# Designing a minibinder for a YbjN domain-containing protein

The target is a YbjN domain-containing protein from Hyphomicrobiales.

Target sequence: MTDLVRTVSLDDLANVLQLKGFRAQPAEWPGGREALLSAAGGVTFNIVTGNGSPGAYGDFTFFAGFRLEGLALAEICAKWNMERRFARAHGRDGMLNLEMDVLLGSGVGPDYVAAMTDVWNQLLNELLITLRAEAAKTGAGA

Starting binder: MSEAEKLLQEAEEEADEVSEEEFEKSNEAIGVLLYAYIVYNNKDKLDDEETIKILKEKLEKLKKLR

The two are predicted to dock like this:
């Protein structure tokens, strides 16, 4: 019999991160939202809680921000969004942000959050490869 | 070794140290490293003292965060 998961606590999310060997500690977030600070593979990111209440959130967002100067962020983000699934990229004022929303309130399998965390980690790795390639190309434009 | 090359090596060393001890600063280190790479890729063009100055400032700010 498969039990559905409809909510997560911040502690549940921290446990998922820790089981994968990622860091997990509480973080401040605007609007009084609970959040975690994490890192995987030398990349820092947050989990930001969404709809629900402490102990029982029905959705959350993975978020990573990078201060990048000298890169054509609008073009990079447009290409990422055209070619990639799951996470959206946007750039403004020298900041590139990557976000992936996770909805579970309708009921998901018990391994769903862990699987989506693996997807997020893969996308972070792919983003770093993309940014390094763009930095290599940007020197020609100066 | 050019100044840009020395600063790139320094950025790589700082990024490694930040990711080990002060992981919450890793993305700033990544940003500095990518900027250093851009500066390095342009070392044979015009001497751009402003970009070197900016890179030095970014590295000093990153070191203070540790």
């Amino acid at each position: 019999m498969t039990d559905l998961v409809r909510t997560v606590s911040l502690d549940d999310l921290a446990n998922v991160l820790q089981l994968k060997g990622f860091r997990a500690q509480p973080a401040e977030w605007p609007g009084g939202r609970e959040a975690l600070l994490s890192a995987a593979g030398g990349v820092t990111f947050n989990i930001v809680t969404g709809n629900g209440s402490p102990g029982a959130y029905g959705d959350f967002t993975f978020f990573a921000g990078f201060r990048l100067e000298g890169l054509a962020l609008a073009e990079i983000c447009a290409k990422w969004n055209m070619e990639r699934r799951f996470a959206r990229a946007h750039g403004r004022d020298g900041m590139l942000n990557l976000e992936m929303d996770v909805l579970l309130g309708s009921g998901v399998g018990p391994d769903y959050v862990a699987a989506m965390t693996d997807v997020w980690n893969q996308l972070l790795n792919e983003l770093l490869i993309t940014l390094r390639a763009e930095a290599a190309k940007t020197g020609a434009g100066a | 070794m050019s100044e840009a090359e020395k600063l790139l090596q320094e950025a790589e060393e700082e990024a490694d140290e930040v990711s080990e001890e002060e992981f919450e600063k890793s993305n700033e280190a990544i940003g500095v490293l990518l900027y250093a790479y851009i500066v390095y890729n342009n070392k044979d063009k015009l001497d751009d003292e402003e970009t070197i100055k900016i890179l030095k400032e970014k590295l000093e700010k990153l070191k203070k965060l540790r």

All structures and effects on binding here come from prediction, so they are plausible guesses rather than measurements.

## Trial 1: N42Y

Can tyrosine replace the binder's Asn42, which sits in helix 2 against the target's Gly139?

Result: A large predicted loss, with no reliable pose. The ring may be too bulky to lie so close to the target's loop backbone.

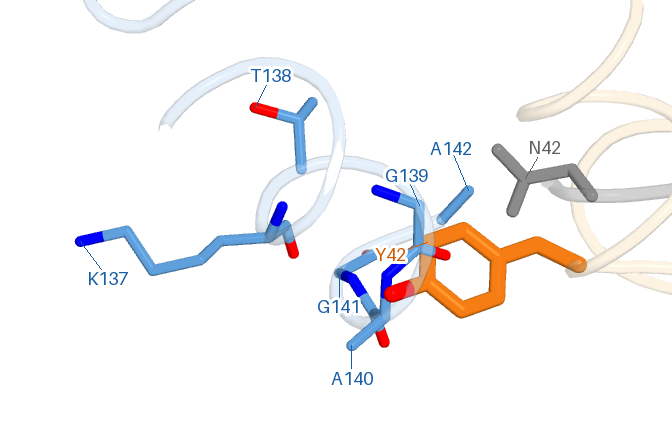
N42Y overlaid on the earlier pose near target Lys137 to Ala142, with the old side chain gray, the new one orange and target residues blue. Here and below, any dashes link polar atoms that lie close in one sampled model; the text counts only contacts that most of the models share.

## Trial 2: E17R

What happens when the charge is reversed at the binder's Glu17, a helix 1 residue with no steady target contact?

Result: The calculation strongly favors it, and E17R enters the reference. Arg17 makes no steady contact either, and the binder's Lys45 loses a backbone hydrogen bond to target Gly139, so the contacts do not explain the gain.

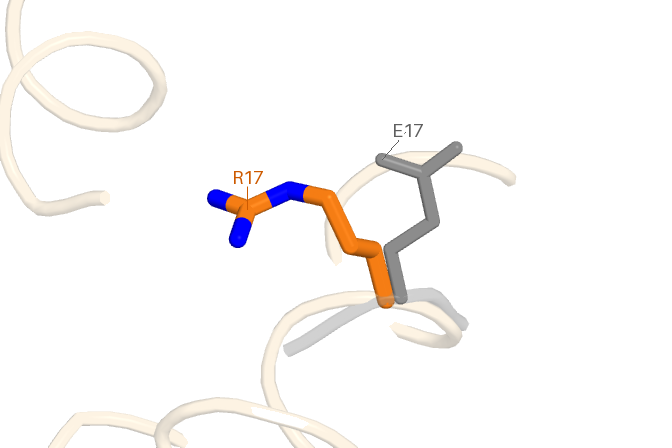
E17R, with no target residue close enough to draw.

## Trial 3: G31A+A36V+I38F+K45Y

Is there room for four larger side chains? The binder's Gly31 grazes target Arg67 and Leu68, and its Ile38 rests on Gly70, Leu71, Ala135 and Thr138. Its Ala36 and Lys45 have no steady partners.

Result: The set is predicted to destabilize the complex severely, leaving no dependable pose. Crowding is plausible, but no single change can be blamed.

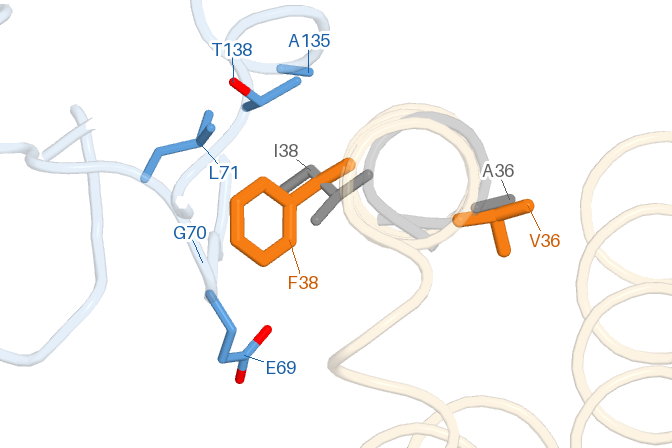
I38F and A36V, with target Gly70, Leu71, Ala135 and Thr138.

## Trial 4: S19D+F23M+L34K+Y35F

How does the binder take changes spread along the interface? Its loop residue Phe23 covers target Arg23, Gln25 and Leu37 to Ala39, with a backbone hydrogen bond to Thr44. Its Ser19 brushes Arg23 and Gly42, Leu34 meets Leu131 and Arg132, and Tyr35 lies on Glu69.

Result: Strongly disfavored by the calculation, with no trustworthy pose. Lysine beside a target leucine and arginine is a chemical suspect, though it is not tested alone.

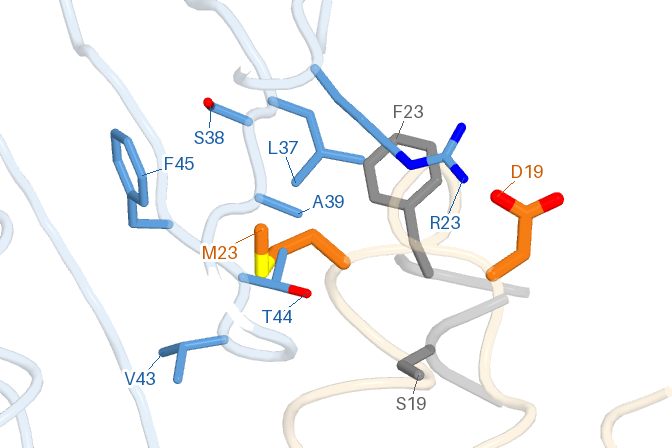
F23M and S19D overlaid on the earlier pose, near target Arg23, Leu37, Ala39 and Thr44.

## Trial 5: F23M+E24Q+I30V+K45R

Do fairly conservative swaps suit the binder? Its Phe23 covers the target strands around Leu37, Glu24 skims Leu37 and Thr44, and Ile30 packs against Val43, Phe66 and Leu128. Its Lys45 has no steady contact.

Result: The predicted loss is large, and the pose is uncertain. Trimming two hydrophobic contacts might contribute, but the four effects cannot be separated.

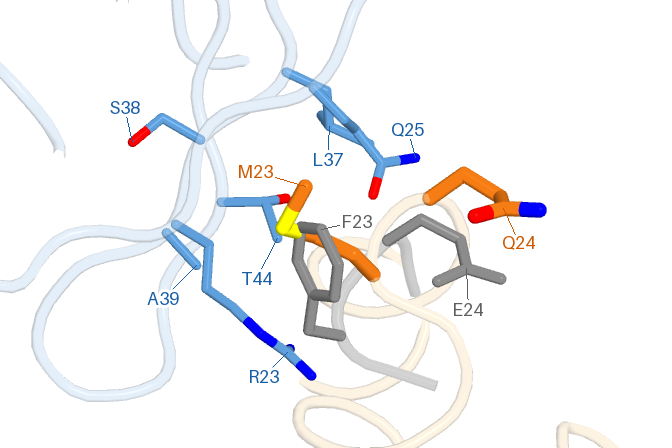
F23M and E24Q, with target Arg23, Gln25, Leu37 and Thr44.

## Trial 6: K58R

The binder's Lys58, in helix 3, forms a salt bridge with target Glu69. What does arginine do here?

Result: The calculation is essentially indifferent, and the reference stays. Arg58 keeps the bridge, packs against target Arg67 and hydrogen bonds to its backbone, while binder Glu28 also pairs with Arg67. Repulsion between the two arginines may cancel these additions.

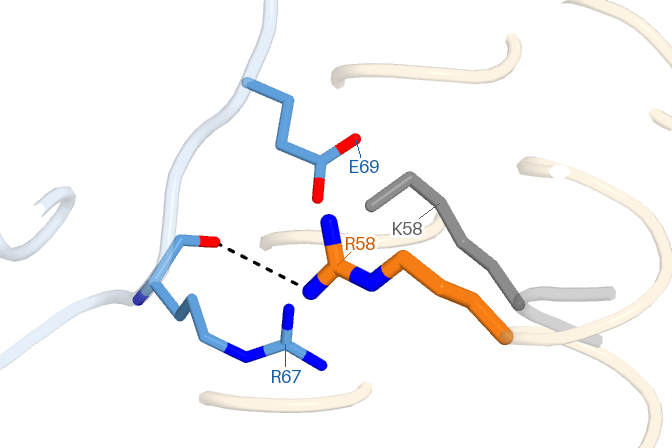
K58R, with target Arg67 and Glu69.

## Trial 7: F23M+E24T+I30V+K58Q

What if F23M and I30V come with different partners? The binder's Phe23 and Ile30 cover the patches around target Leu37 and Phe66, its Glu24 grazes Leu37 and Thr44, and its Lys58 pairs with Glu69.

Result: No clear predicted change, so the reference stands. Met23 retains most of the strand contacts, Thr24 brushes Leu37, Val30 reaches only Phe66, and Gln58 gives up the salt bridge. New contacts from binder Ser19 to target Gly42 and binder Asn27 to target Thr44 may compensate. F23M and I30V therefore seem insufficient to explain trial 5.

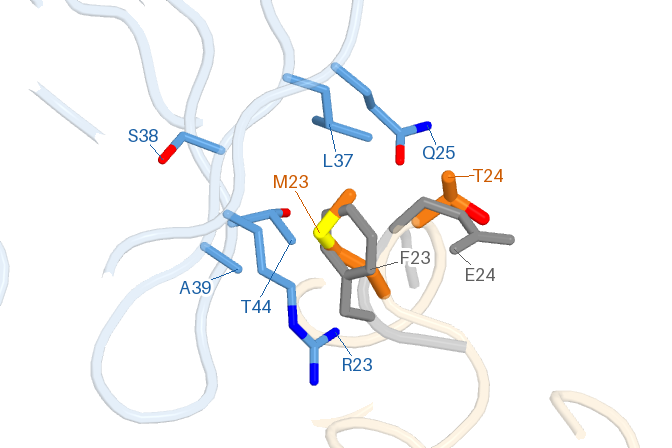
F23M and E24T, with target Arg23, Gln25, Leu37 and Thr44.

## Trial 8: A29V

Does size matter at the binder's Ala29, a helix 2 residue without a steady target contact?

Result: A predicted loss. Val29 also has no steady partner, so the cause may lie within the binder, since valine suits helices less well than alanine.

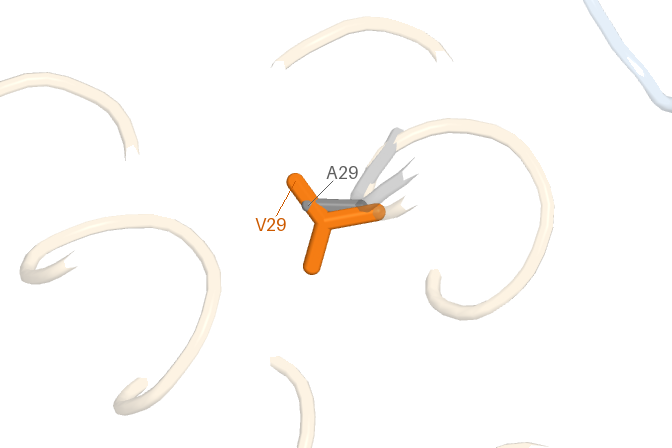
A29V, with no target residue near enough to show.

## Trial 9: I38V

The binder's Ile38 sits against target Gly70, Leu71, Ala135 and Thr138. What does removing one carbon do?

Result: I38V is predicted to stabilize the complex substantially and joins the reference. Val38 packs against just Leu71 and Ala135, but binder Tyr35 now reaches target Gly70, and binder Glu24 engages target Gln25 and Leu37. The smaller side chain probably lets the helix settle more comfortably.

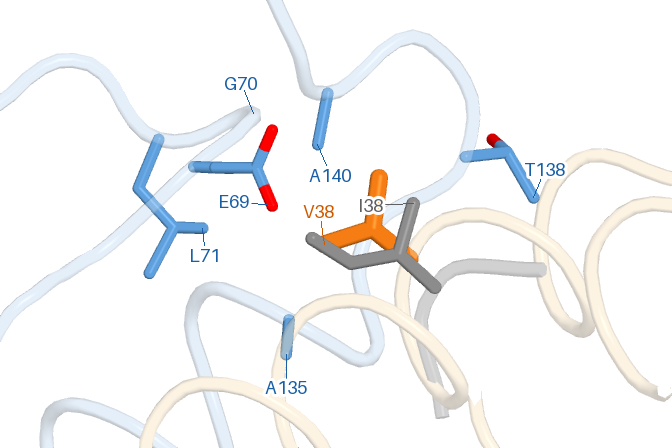
I38V, with target Gly70, Leu71, Ala135 and Thr138.

## Trial 10: S19I

How does isoleucine fare in place of the binder's Ser19, which only skims target Gly42 from helix 1?

Result: The calculation heavily disfavors it. Ile19 does pack on Gly42, but binder Tyr35, Asn41 and Asn42 lose contacts with target Gly70, Ala135 and Thr138, respectively. Bulk at one end may tilt the binder away at the other.

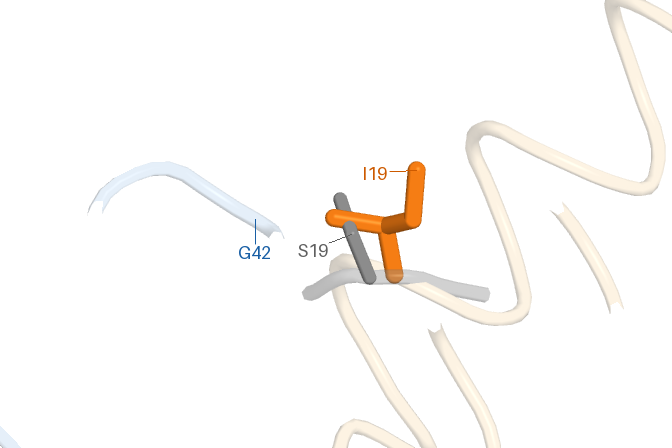
S19I, with target Gly42.

## Trial 11: Y35H

Can histidine stand in for the binder's Tyr35, which rests on target Glu69 and Gly70?

Result: Predicted binding is about the same, and the reference keeps tyrosine. His35 packs against Glu69 and hydrogen bonds to it, while binder Val38 picks up Gly70. Either polar ring appears adequate.

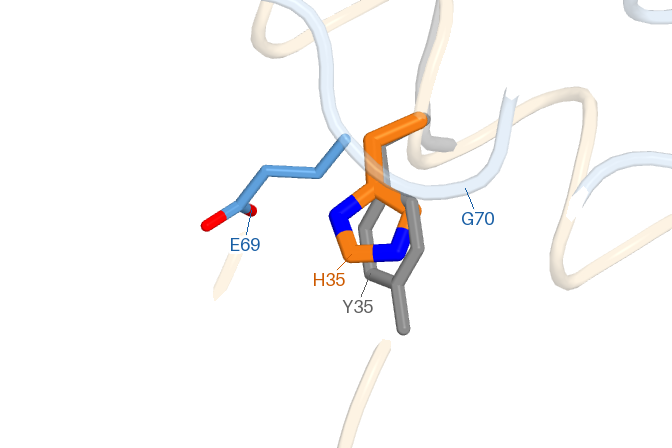
Y35H, with target Glu69 and Gly70.

## Trial 12: K45S

What comes of shortening the binder's Lys45, a loop residue in marginal contact with target Gly139?

Result: A large loss is predicted. Ser45 has no steady contact, binder Asn42 lets go of target Thr138 and its hydrogen bond to Gly139, and binder Tyr35 leaves target Gly70. Lysine may help position this end of helix 2 indirectly.

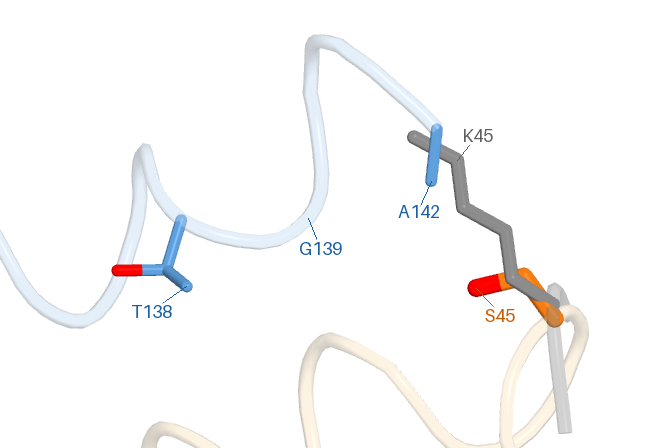
K45S, with target Thr138, Gly139 and Ala142.

## Trial 13: F23W+E24P+Y37M+N41F

What do more hydrophobic residues do at both ends of the interface? The binder's Phe23 covers the target strands, and its Glu24 touches Leu37 and hydrogen bonds to Gln25. Its Tyr37 packs against and hydrogen bonds to Arg132, while its Asn41 touches Ala136 and bonds to the Ala135 backbone.

Result: A predicted gain, and all four changes enter the reference. Trp23 spans target Arg23, Gln25 and Leu37 to Ala39, and Pro24 rests on Leu37. Met37 meets target Arg132 and Ala135, and Phe41 covers Ala136. Binder Glu20 also gains a salt bridge to target Arg23. Better nonpolar packing may outweigh the lost hydrogen bonds, though the credit belongs to the group.

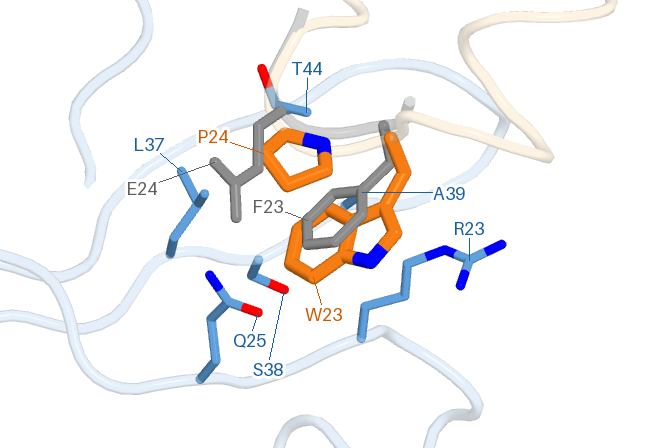
F23W and E24P, with target Arg23, Gln25, Leu37 and Ala39.

## Trial 14: S26Y+L34I+V38A+F41Y

Can helix 2 be reshaped? The binder's Ser26 grazes target Gly42 and Thr44, and its Leu34 contacts Leu68, Leu131 and Arg132. Its Val38 meets Gly70, Leu71 and Ala135, and its Phe41 covers Ala136.

Result: These changes are predicted to destabilize the complex greatly, and no convincing pose emerges. Tyr26 could crowd the target or Ala38 leave a gap, but neither is isolated.

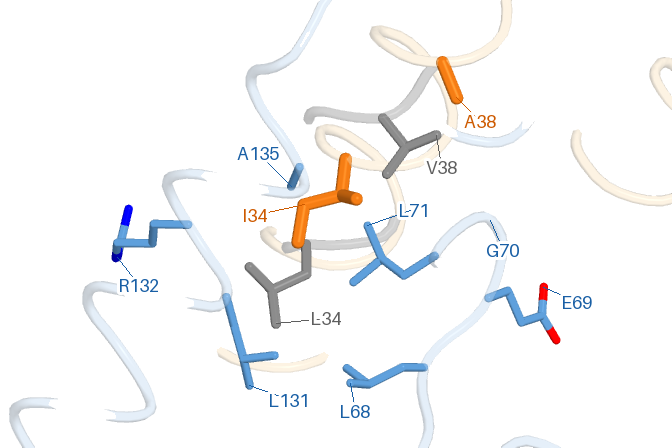
V38A and L34I overlaid on the earlier pose, near target Leu68, Leu71, Leu131 and Ala135.

## Trial 15: Y35I

Does a branched aliphatic residue suit the place of the binder's Tyr35, now packed against target Glu69 alone?

Result: It is sharply disfavored by the calculation. Ile35 hardly reaches Glu69. Since histidine is tolerated, a flat, polar ring seems to matter more than hydrophobicity.

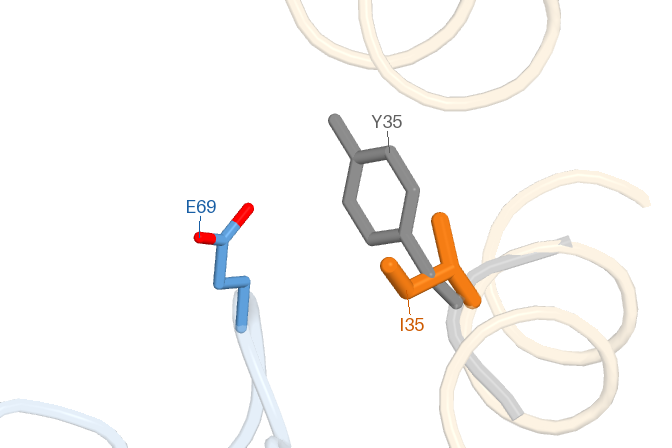
Y35I, with target Glu69.

## Trial 16: S19G+S26N+L34N+N42S

How do small or polar replacements behave? The binder's Ser19 and Ser26 lightly touch the region around target Gly42, and its Leu34 packs against Leu68, Leu131 and Arg132. Its Asn42 lies on Thr138 and Gly139, hydrogen bonding to the Lys137 and Gly139 backbones.

Result: A large predicted loss, with the binder in a different pose. Asn34 now bonds to the backbones of target Thr44 and Gly65, Asn26 bonds to that of target Glu28, Ser42 grazes target Arg132, and Gly19 has no steady partner. Losing the leucine's packing may contribute to the shift.

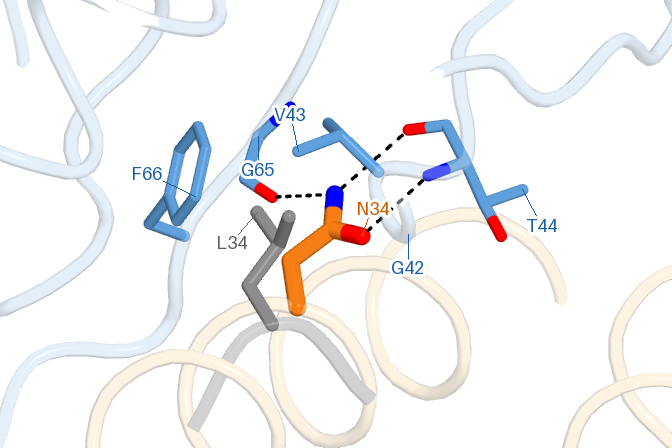
L34N, with the old binder overlaid on the new pose near target Thr44, Gly65 and Phe66.

## Trial 17: W23D

The binder's Trp23 covers target Arg23, Gln25 and Leu37 to Ala39. Can aspartate serve beside that arginine?

Result: The calculation strongly disfavors the change. Asp23 only brushes target Arg23 and Thr44, and binder Glu20 loses its salt bridge. Binder Glu22 and Ser26 gain hydrogen bonds involving backbone, but these apparently cannot replace a broad nonpolar contact.

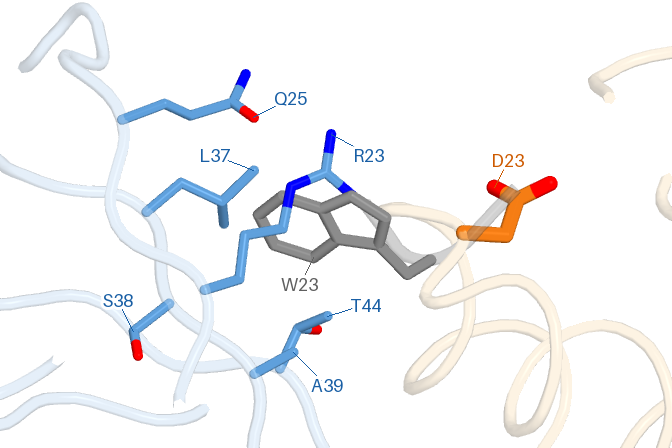
W23D, with target Arg23, Gln25, Leu37 and Thr44.

## The final design

The best design comes from trial 13 and carries E17R+F23W+E24P+Y37M+I38V+N41F. It is a large predicted gain over the start, with a confidently modelled interface.

Final binder: MSEAEKLLQEAEEEADRVSEEEWPKSNEAIGVLLYAMVVYFNKDKLDDEETIKILKEKLEKLKKLR

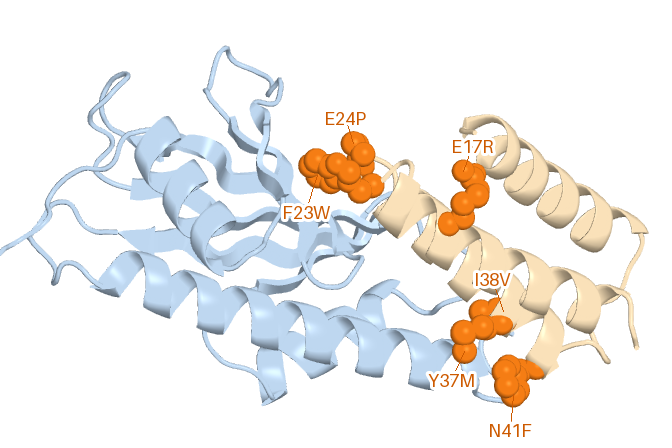
The final complex, with the target pale blue, the binder pale orange and the changed side chains as orange spheres.

## What this target wants

The predictions favor a large nonpolar residue at binder position 23, over the target strands around Leu37. Tryptophan, phenylalanine and, in one combination, methionine are accommodated. Beside it, binder Pro24 adds packing and binder Glu20 pairs with target Arg23.

Helix 2 carries most of the remaining modelled interface. Its Asn27 hydrogen bonds to target Thr44 and Gly65, while its Ile30 and Leu34 cover the hydrophobic surface including target Phe66, Leu128 and Leu131. The calculation prefers valine to isoleucine at binder position 38, against target Leu71 and Ala135, and a polar ring at 35, against Glu69. Binder Met37 and Phe41, favored as part of a group, cover the target helix from Arg132 to Ala136, and binder Asn42 holds the following loop's backbone.

At the binder's margins, the predictions favor keeping Arg17, Ala29 and Lys45, despite their scant contacts. They argue against bulk at positions 19 and 42, aspartate at 23 and isoleucine at 35.